The binder, an antibody Fv, covered a surface of helices and loops on a carrier domain-containing protein from Paenibacillaceae, where acidic side chains lay among nonpolar ones. Every structure and binding outcome here came from computation, with nothing measured experimentally.

Target sequence: MERNQEALKRRLVELAFEIAGEGELGEDQDYEVYLTSPLPELGVDSLTALELAVHLEREFGTRLEEQELTQIRTLEDIVRFVEAKGD

Starting Fv: VH: EVQLVESGAEVKKPGASVKVSCKASGYTFTESFITWVRQAPGQGLEWMGWINADNGVTNYAQRLQGRVTMTTDTSTSTAYMELRSLRSDDTAVYYCARINGRLILKYGISFDPWGQGTLVTVSS VL: DIQMTQSPSSLSASVGDRVTITCRASQSISNRLNWYQQKPGKAPKLLISAASSLQSGVPSRFSGSGSGTDFTLTISSLQPDDFATYYCQQSNSRPYTFGQGTKLEIK

Structure prediction before any mutation:
């Protein structure tokens, strides 16, 4: 059985890396480290966070409300909000 | 001053278990991962695994899977590594280290700082 | 597992010398390469991350370069404090493997 949560986690980290990272993302990269790091330590500023939100809406059809955007501290928070809104 | 302080040296017999502690200070413990690395006498460094200090999620090196358990106690900002079914080739200095969290998308995963190391000697 | 091979395994050099240590990965690791310094009886100390990014407090005589499979650590003018063993480490994929080390001895 495929896991929508794991696919969302992986895609979100890939997007963050594409937008704000350097180098190439490895095959067996520790996504947990990227997913749960505070956004400033990850290297995601406010402009990048907005860009991620736009990509999220395009790819998953999920729009984050203004109050949700202010509560995001990690990429995992985005996953949690998307899942709370259903499949 | 970020600091990791490990428990004292241990002498064990084959078949026993050892549990090494790593007390963190100078940063928010739950915002980082603790990783463990060992070094046999006169040898190089071997990565053992990591634990997410916030949620307790772990990842162990496959070579050690089934023998190692990593845990944390957030109330004391302390990480633990337990190695079971000890053999003589488990004799090593065991280091804890923090996964460095500065702009990880740009700079990747690295280990900084490290604890002072705990010598575990396994002999009959 | 990604194997990391350092060269040379040891070397002797004089204060003031330019020293170069190389590290080769068995497959591409992009720029996910760290360098550590370890003195006898001490824990490793992170010098460089992402192949070339110098850690805060590390002297500017240390530099790193490379991408893909071939990486270099350079000490531009060796000082007595640089007598140590140096390890490269890949952080591209688990397990995070280290090179075998390069022991730098002062003549």
């Amino acid at each position: 059985m495929e896991r929508n949560q794991e696919a969302l986690k992986r895609r979100l980290v890939e997007l963050a890396f594409e937008i704000a990272g350097e180098g190439e993302l490895g095959e067996d990269q520790d996504y947990e480290v990227y997913l749960t790091s505070p956004l400033p330590e990850l290297g995601v500023d406010s402009l990048t966070a907005l860009e991620l939100a736009v990509h999220l809406e395009r790819e998953f059809g999920t729009r984050l409300e203004e109050q949700e955007l202010t509560q995001i501290r990690t990429l995992e928070d985005i996953v949690r909000f998307v899942e709370a809104k259903g499949d | 001053e970020v600091q990791l302080v490990e428990s004292g040296a241990e002498v064990k017999k084959p078949g026993a278990s050892v549990k090494v502690s790593c007390k963190a200070s100078g940063y928010t413990f739950t915002e980082s991962f603790i990783t463990w690395v060992r070094q046999a006498p006169g040898q190089g460094l071997e990565w053992m695994g990591w634990i997410n200090a916030d949620n307790g999620v772990t990842n162990y090196a496959q070579r050690l899977q089934g023998r190692v358990t990593m845990t944390t106690d957030t109330s004391t900002s302390t990480a633990y590594m337990e190695l079971r079914s000890l053999r003589s080739d488990d004799t090593a200095v065991y280091y804890c280290a923090r996964i460095n969290g500065r702009l990880i998308l740009k700079y990747g995963i690295s280990f900084d700082p490290w604890g002072q190391g705990t010598l575990v000697t396994v002999s009959s | 597992d990604i194997q990391m091979t350092q060269s040379p395994s040891s070397l002797s050099a004089s204060v003031g010398d330019r020293v170069t240590i190389t590290c080769r990965a068995s497959q591409s690791i992009s720029n996910r390469l760290n360098w550590y310094q370890q003195k006898p009886g001490k824990a490793p100390k992170l010098l460089i991350s992402a192949a070339s990014s110098l850690q805060s407090g590390v002297p500017s005589r240390f530099s790193g370069s490379g991408s893909g499979t071939d990486f270099t650590l350079t000490i531009s003018s060796l000082q007595p404090d640089d007598f140590a063993t140096y390890y490269c480490q890949q952080s591209n994929s688990r397990p995070y493997t280290f090179g075998q080390g390069t022991k730098l001895e002062i003549k």

Binder residues carry H: for the heavy chain or L: for the light chain, and target residues have no prefix. Numbering runs sequentially along each chain. Each design was made from the current lead, initially the starting Fv, and compared with it.

The first swap, L:R94K, replaced a CDR-L3 arginine that lay against D30 and formed a salt bridge with it. Predicted binding was weaker. Lysine kept both interactions, so the local contacts did not explain the drop, although H:L105 lost touch with Y34 and L:S30 lost a hydrogen bond to the E24 backbone.

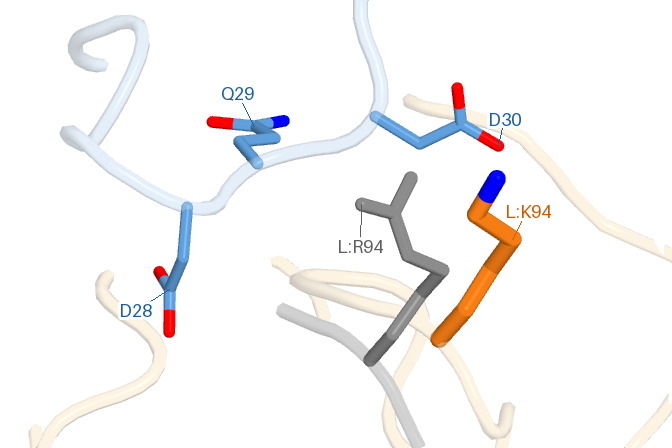
L:R94K beside D28, Q29 and D30, with the old side chain gray, the new one orange and target residues blue. In every panel, a dashed line is a polar contact in that particular model; a bond that most other predictions lack is treated as absent in the text.

In CDR-H3, H:L103H changed a leucine whose backbone hydrogen-bonded to that of E41. The design scored above the starting Fv and became the current lead. Histidine kept the bond and also rested against G43. Glycine leaves the main chain exposed, which probably suited a flat ring.

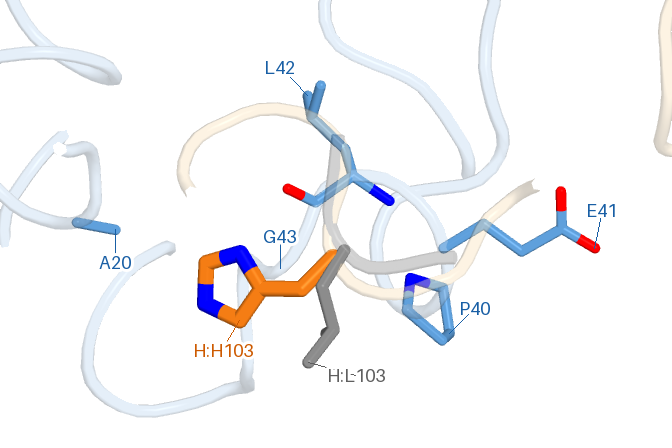
H:L103H with A20 and the stretch from P40 to G43.

H:K106S shortened a CDR-H3 lysine that lay along E22 in a salt bridge. Predicted binding was reduced. Serine only grazed A20 and E22, and neighbouring H:L105 lost contact with A20. Both reach and positive charge were likely useful beside this acidic loop.

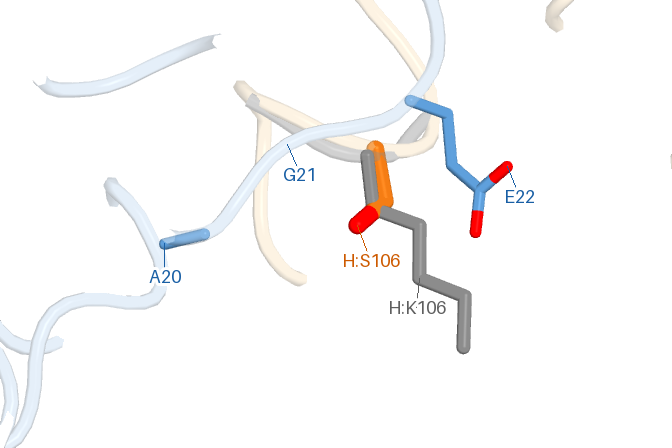
H:K106S near A20, G21 and E22.

Next came H:L105R, at a CDR-H3 leucine nestled among A16, F17, A20, Y34 and L42, with backbone bonds to E22 and L42. It scored far below the current lead. Arginine hydrogen-bonded to the L42 and G43 backbones but gave up A16, Y34 and both original bonds. A charged group was probably a poor match for so nonpolar a patch.

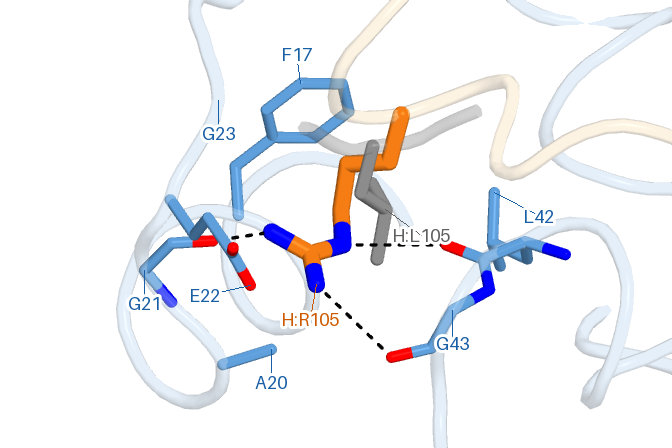
H:L105R among F17, A20, E22, L42 and G43.

One design paired H:S32T, at a CDR-H1 serine that just brushed E41, with L:R32E, at a CDR-L1 arginine that contacted F17 and bonded to the E22 backbone. Predicted binding was much weaker. Threonine remained marginal, while glutamate made only faint contact with F17, E24, Q29 and Y34. Reversing a charge beside acidic residues seemed the likelier cause, but the swaps were not tested separately.

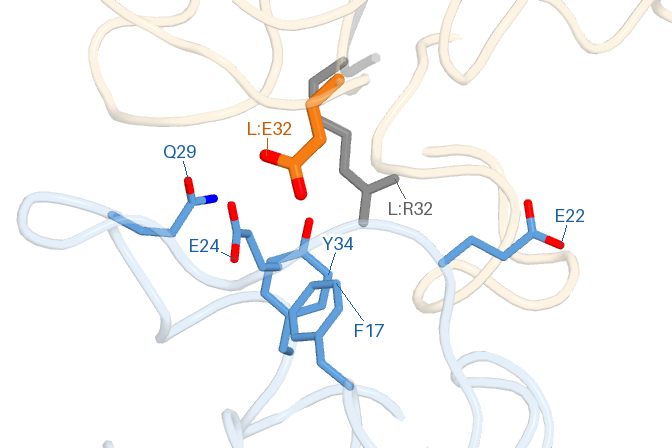
L:R32E with F17, E22, E24, Q29 and Y34.

H:F33M exchanged a CDR-H1 phenylalanine that sat against E32 and V33. This design outperformed the current lead in silico and replaced it. Methionine contacted S37, P38 and E41 instead, and its backbone bonded to E41. H:N52 gained a bond to the T36 backbone, while H:W50 let go of D30. The flexible side chain may have let the heavy chain settle more favourably.

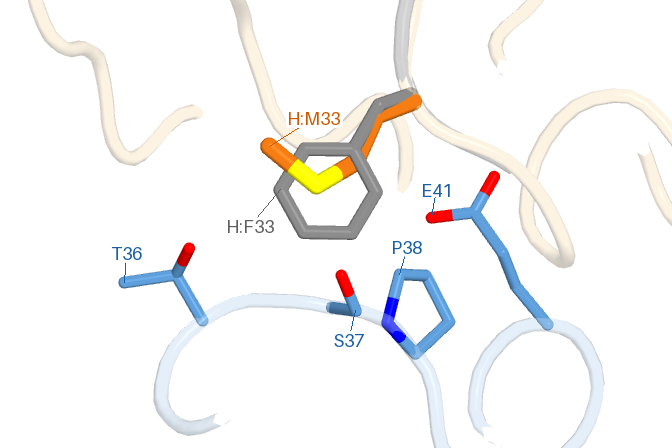
H:F33M near T36, S37, P38 and E41, with the old binder laid onto the new pose.

H:I109Y and L:N92L came together. The CDR-H3 isoleucine had touched V33, while the CDR-L3 asparagine had touched Q29 and shared a backbone bond with D30. The design was predicted to bind more tightly, and both swaps were carried forward. Tyrosine lay against V33 and Y34 and hydrogen-bonded to S37 and the V33 backbone, whereas leucine kept only Q29. New bonds also joined H:S32 to E41 and H:N59 to T36. Tyrosine's ring and hydroxyl offered a plausible explanation, though this design could not apportion credit.

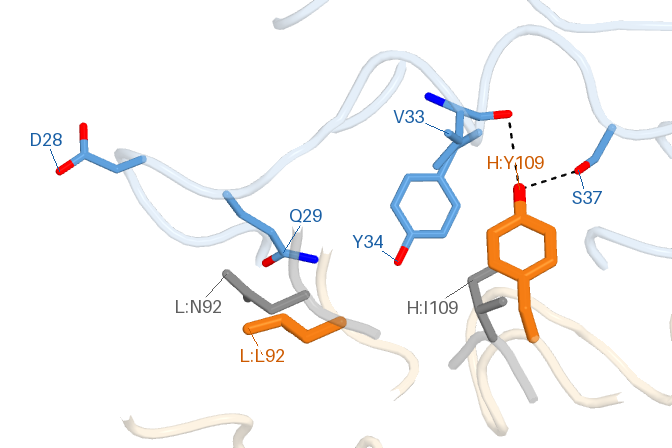
H:I109Y and L:N92L with D28, Q29, V33, Y34 and S37.

H:I99V trimmed a CDR-H3 isoleucine that scarcely reached E41. The design underperformed the current lead in silico. Valine was equally peripheral, yet H:M33 lost S37 and H:H103 lost its bonds to E41 and L42. The effect looked indirect, perhaps through poorer support of the loop.

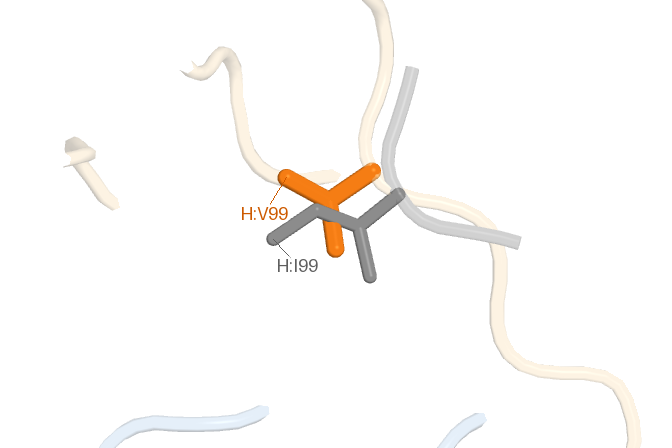
H:I99V, with no target residue near enough to be drawn.

H:Y109L replaced the tyrosine spanning V33, Y34 and S37. Predicted binding was reduced. Leucine touched V33 alone and made neither hydrogen bond. This single swap suggested that the broad ring and its hydroxyl supplied something an aliphatic side chain could not.

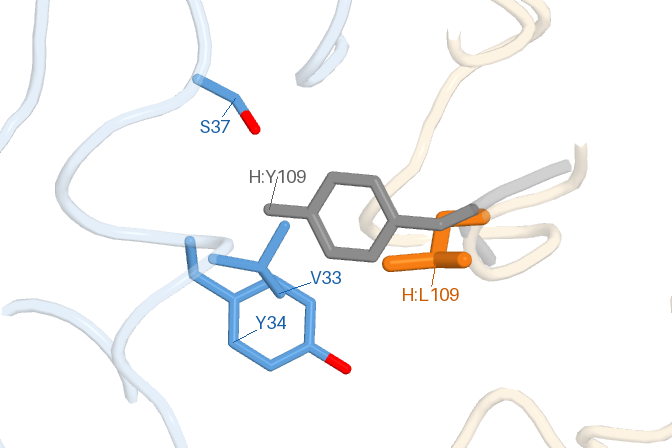
H:Y109L beside V33, Y34 and S37.

In CDR-H2, H:D54P changed an aspartate that met R73 in a salt bridge. The design was predicted to bind more weakly. Proline found no consistent contact, and the H:S32 and H:N59 hydrogen bonds disappeared. Losing the charge pair was the simplest explanation, though proline may also have constrained the loop.

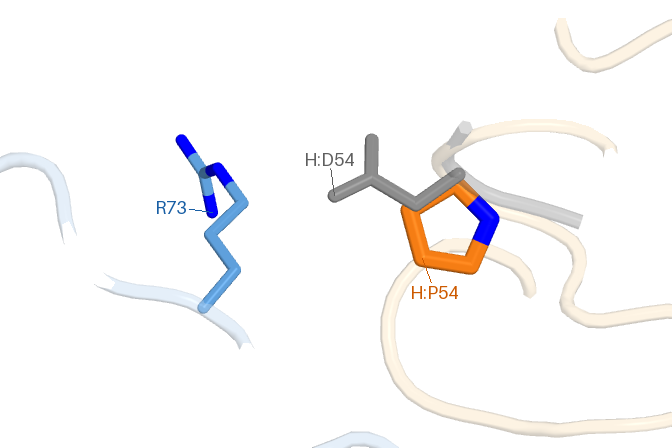
H:D54P and the target's R73.

Another design combined H:H103Q with H:Y109I. Histidine in the current lead touched A20 and G43 and bonded to the backbones of A20, E41 and L42, while tyrosine engaged V33, Y34 and S37. The pair scored below the current lead. Glutamine retained only G43, and isoleucine touched V33 and Y34 without hydrogen bonds. The missing polar contacts probably mattered, but neither swap could be singled out.

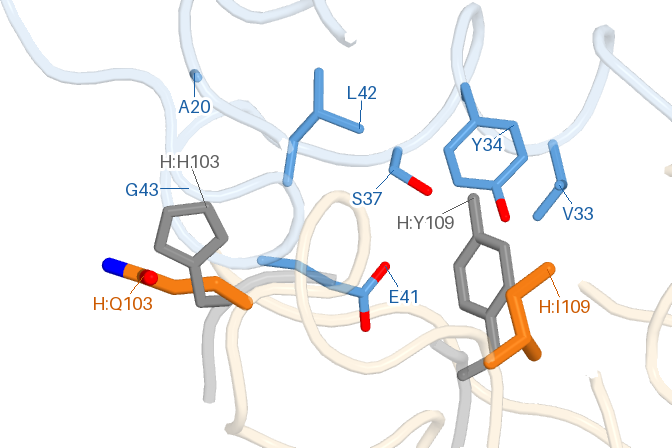
H:H103Q and H:Y109I with A20, V33, Y34, S37, E41, L42 and G43.

H:I104G was made at a CDR-H3 isoleucine that pressed against Y34, E41 and L42 and shared backbone bonds with the latter two. Predicted binding was greatly reduced. Glycine merely skimmed Y34, and H:H103 lost its backbone bond to E41. The side chain had likely both filled space and steadied the loop for backbone pairing.

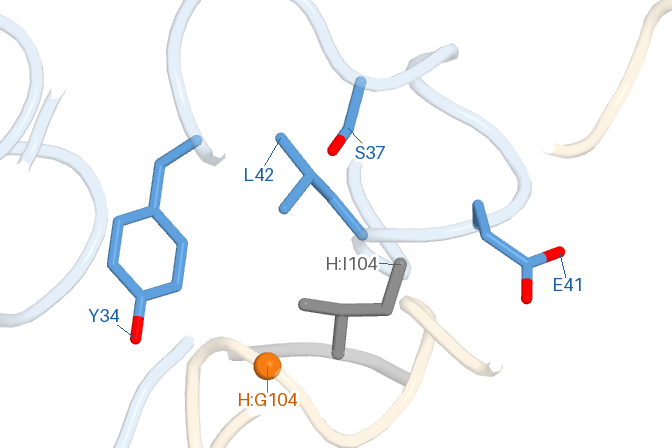
H:I104G near Y34, S37, E41 and L42.

H:N59T altered the CDR-H2 asparagine that hydrogen-bonded to T36. Predicted binding was essentially unchanged, and the current lead stayed. Threonine lost that bond and only brushed V33, while H:H103 lost its bond to L42. Neither bond appeared essential.

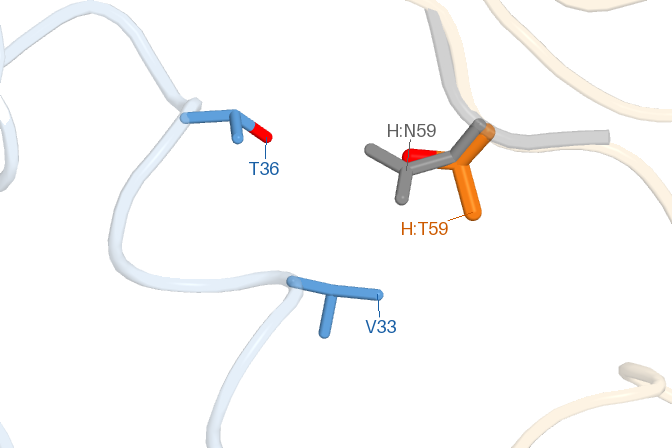
H:N59T beside V33 and T36.

H:M33F with H:Y109I restored two starting residues, replacing the methionine on S37 and P38 and the tyrosine on V33, Y34 and S37. The design underperformed in silico. The pose shifted, with phenylalanine back on E32 and V33, isoleucine on V33 alone, and H:D54 no longer resting against R73. The two positions may jointly have influenced how the Fv sat.

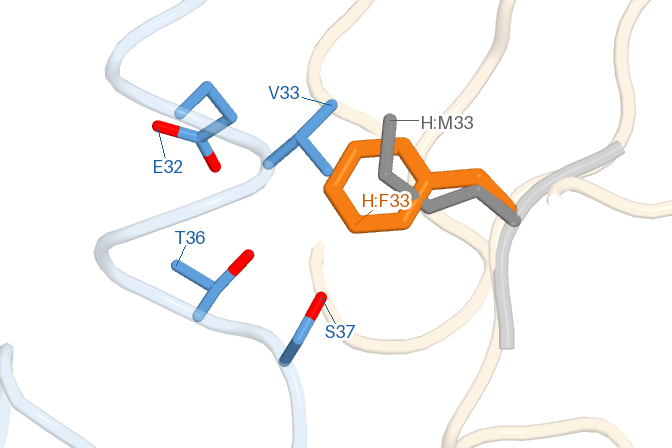
H:M33F near E32, V33, T36 and S37, with the old binder laid onto the new pose.

H:I104L substituted an isomer for the isoleucine contacting Y34, E41 and L42. It scored far below the current lead. Leucine still touched E41 and L42 and kept the E41 backbone bond, but lost the L42 bond and the Y34 contact, which H:L105 picked up. Together with the glycine result, this suggested that isoleucine's shape, branched next to the backbone, mattered beyond hydrophobicity.

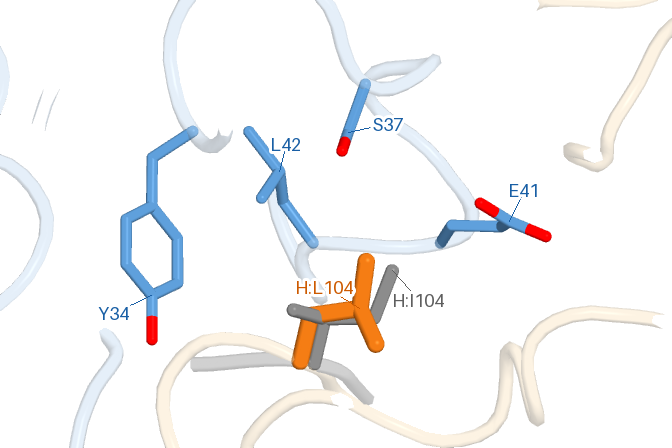
H:I104L with Y34, S37, E41 and L42.

H:N52F replaced a CDR-H2 asparagine that hydrogen-bonded to the T36 backbone. Predicted binding was much weaker. Phenylalanine hardly reached T36, and H:D54 no longer lay against R73. A bulky ring unable to replace the amide's bond probably unsettled this loop.

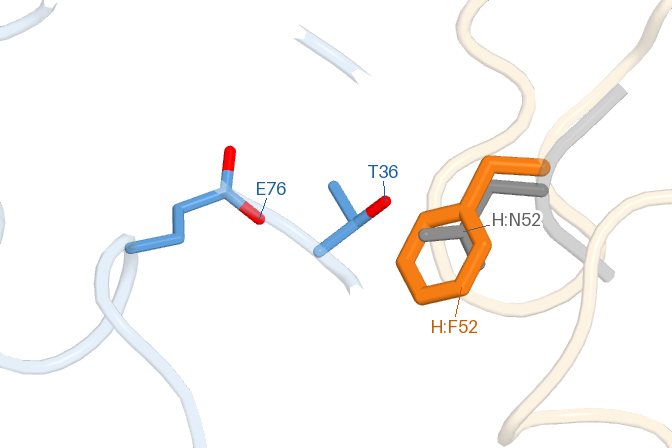
H:N52F near T36 and E76, with the old binder laid onto the new pose.

The best design overall carried H:F33M, H:L103H, H:I109Y and L:N92L. Its predicted binding was far stronger than that of the starting Fv, and its interface was modelled with confidence.

Final Fv: VH: EVQLVESGAEVKKPGASVKVSCKASGYTFTESMITWVRQAPGQGLEWMGWINADNGVTNYAQRLQGRVTMTTDTSTSTAYMELRSLRSDDTAVYYCARINGRHILKYGYSFDPWGQGTLVTVSS VL: DIQMTQSPSSLSASVGDRVTITCRASQSISNRLNWYQQKPGKAPKLLISAASSLQSGVPSRFSGSGSGTDFTLTISSLQPDDFATYYCQQSLSRPYTFGQGTKLEIK

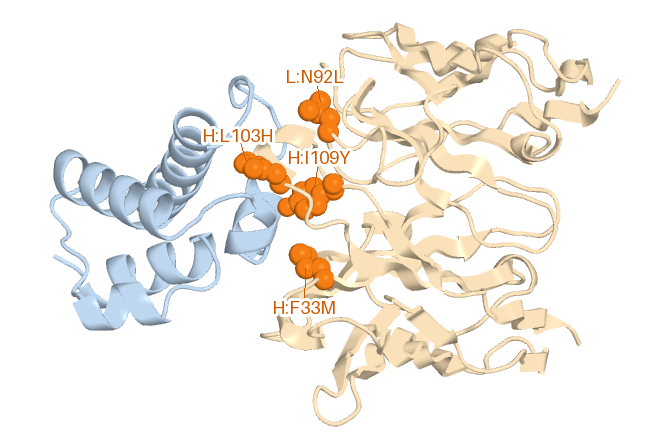
The whole final complex, with the target pale blue, the binder pale orange and side chains that differ from the start as orange spheres.

The predictions favoured an interface centred on CDR-H3, with its backbone paired to E41 and L42. They preferred isoleucine at H:104 against Y34, and nonpolar leucine at H:105 among A16, F17, A20 and L42. On either side they favoured rings able to hydrogen-bond: histidine at H:103 by G43, and tyrosine at H:109 across V33, Y34 and S37.

Around that centre, the preferred residues were flexible methionine at H:33, a small amide at H:52, and complementary charges, with H:K106 near E22, H:D54 at R73 and L:R94 at D30. H:59 tolerated threonine, and the separate value of L:L92 remained unknown. The changes most strongly disfavoured in silico were glycine or leucine at H:104, arginine at H:105, phenylalanine at H:52, and the pair that put glutamate at L:32. Even the conservative swaps at H:99 and L:94 reduced predicted binding, so similar chemistry alone did not make a replacement safe.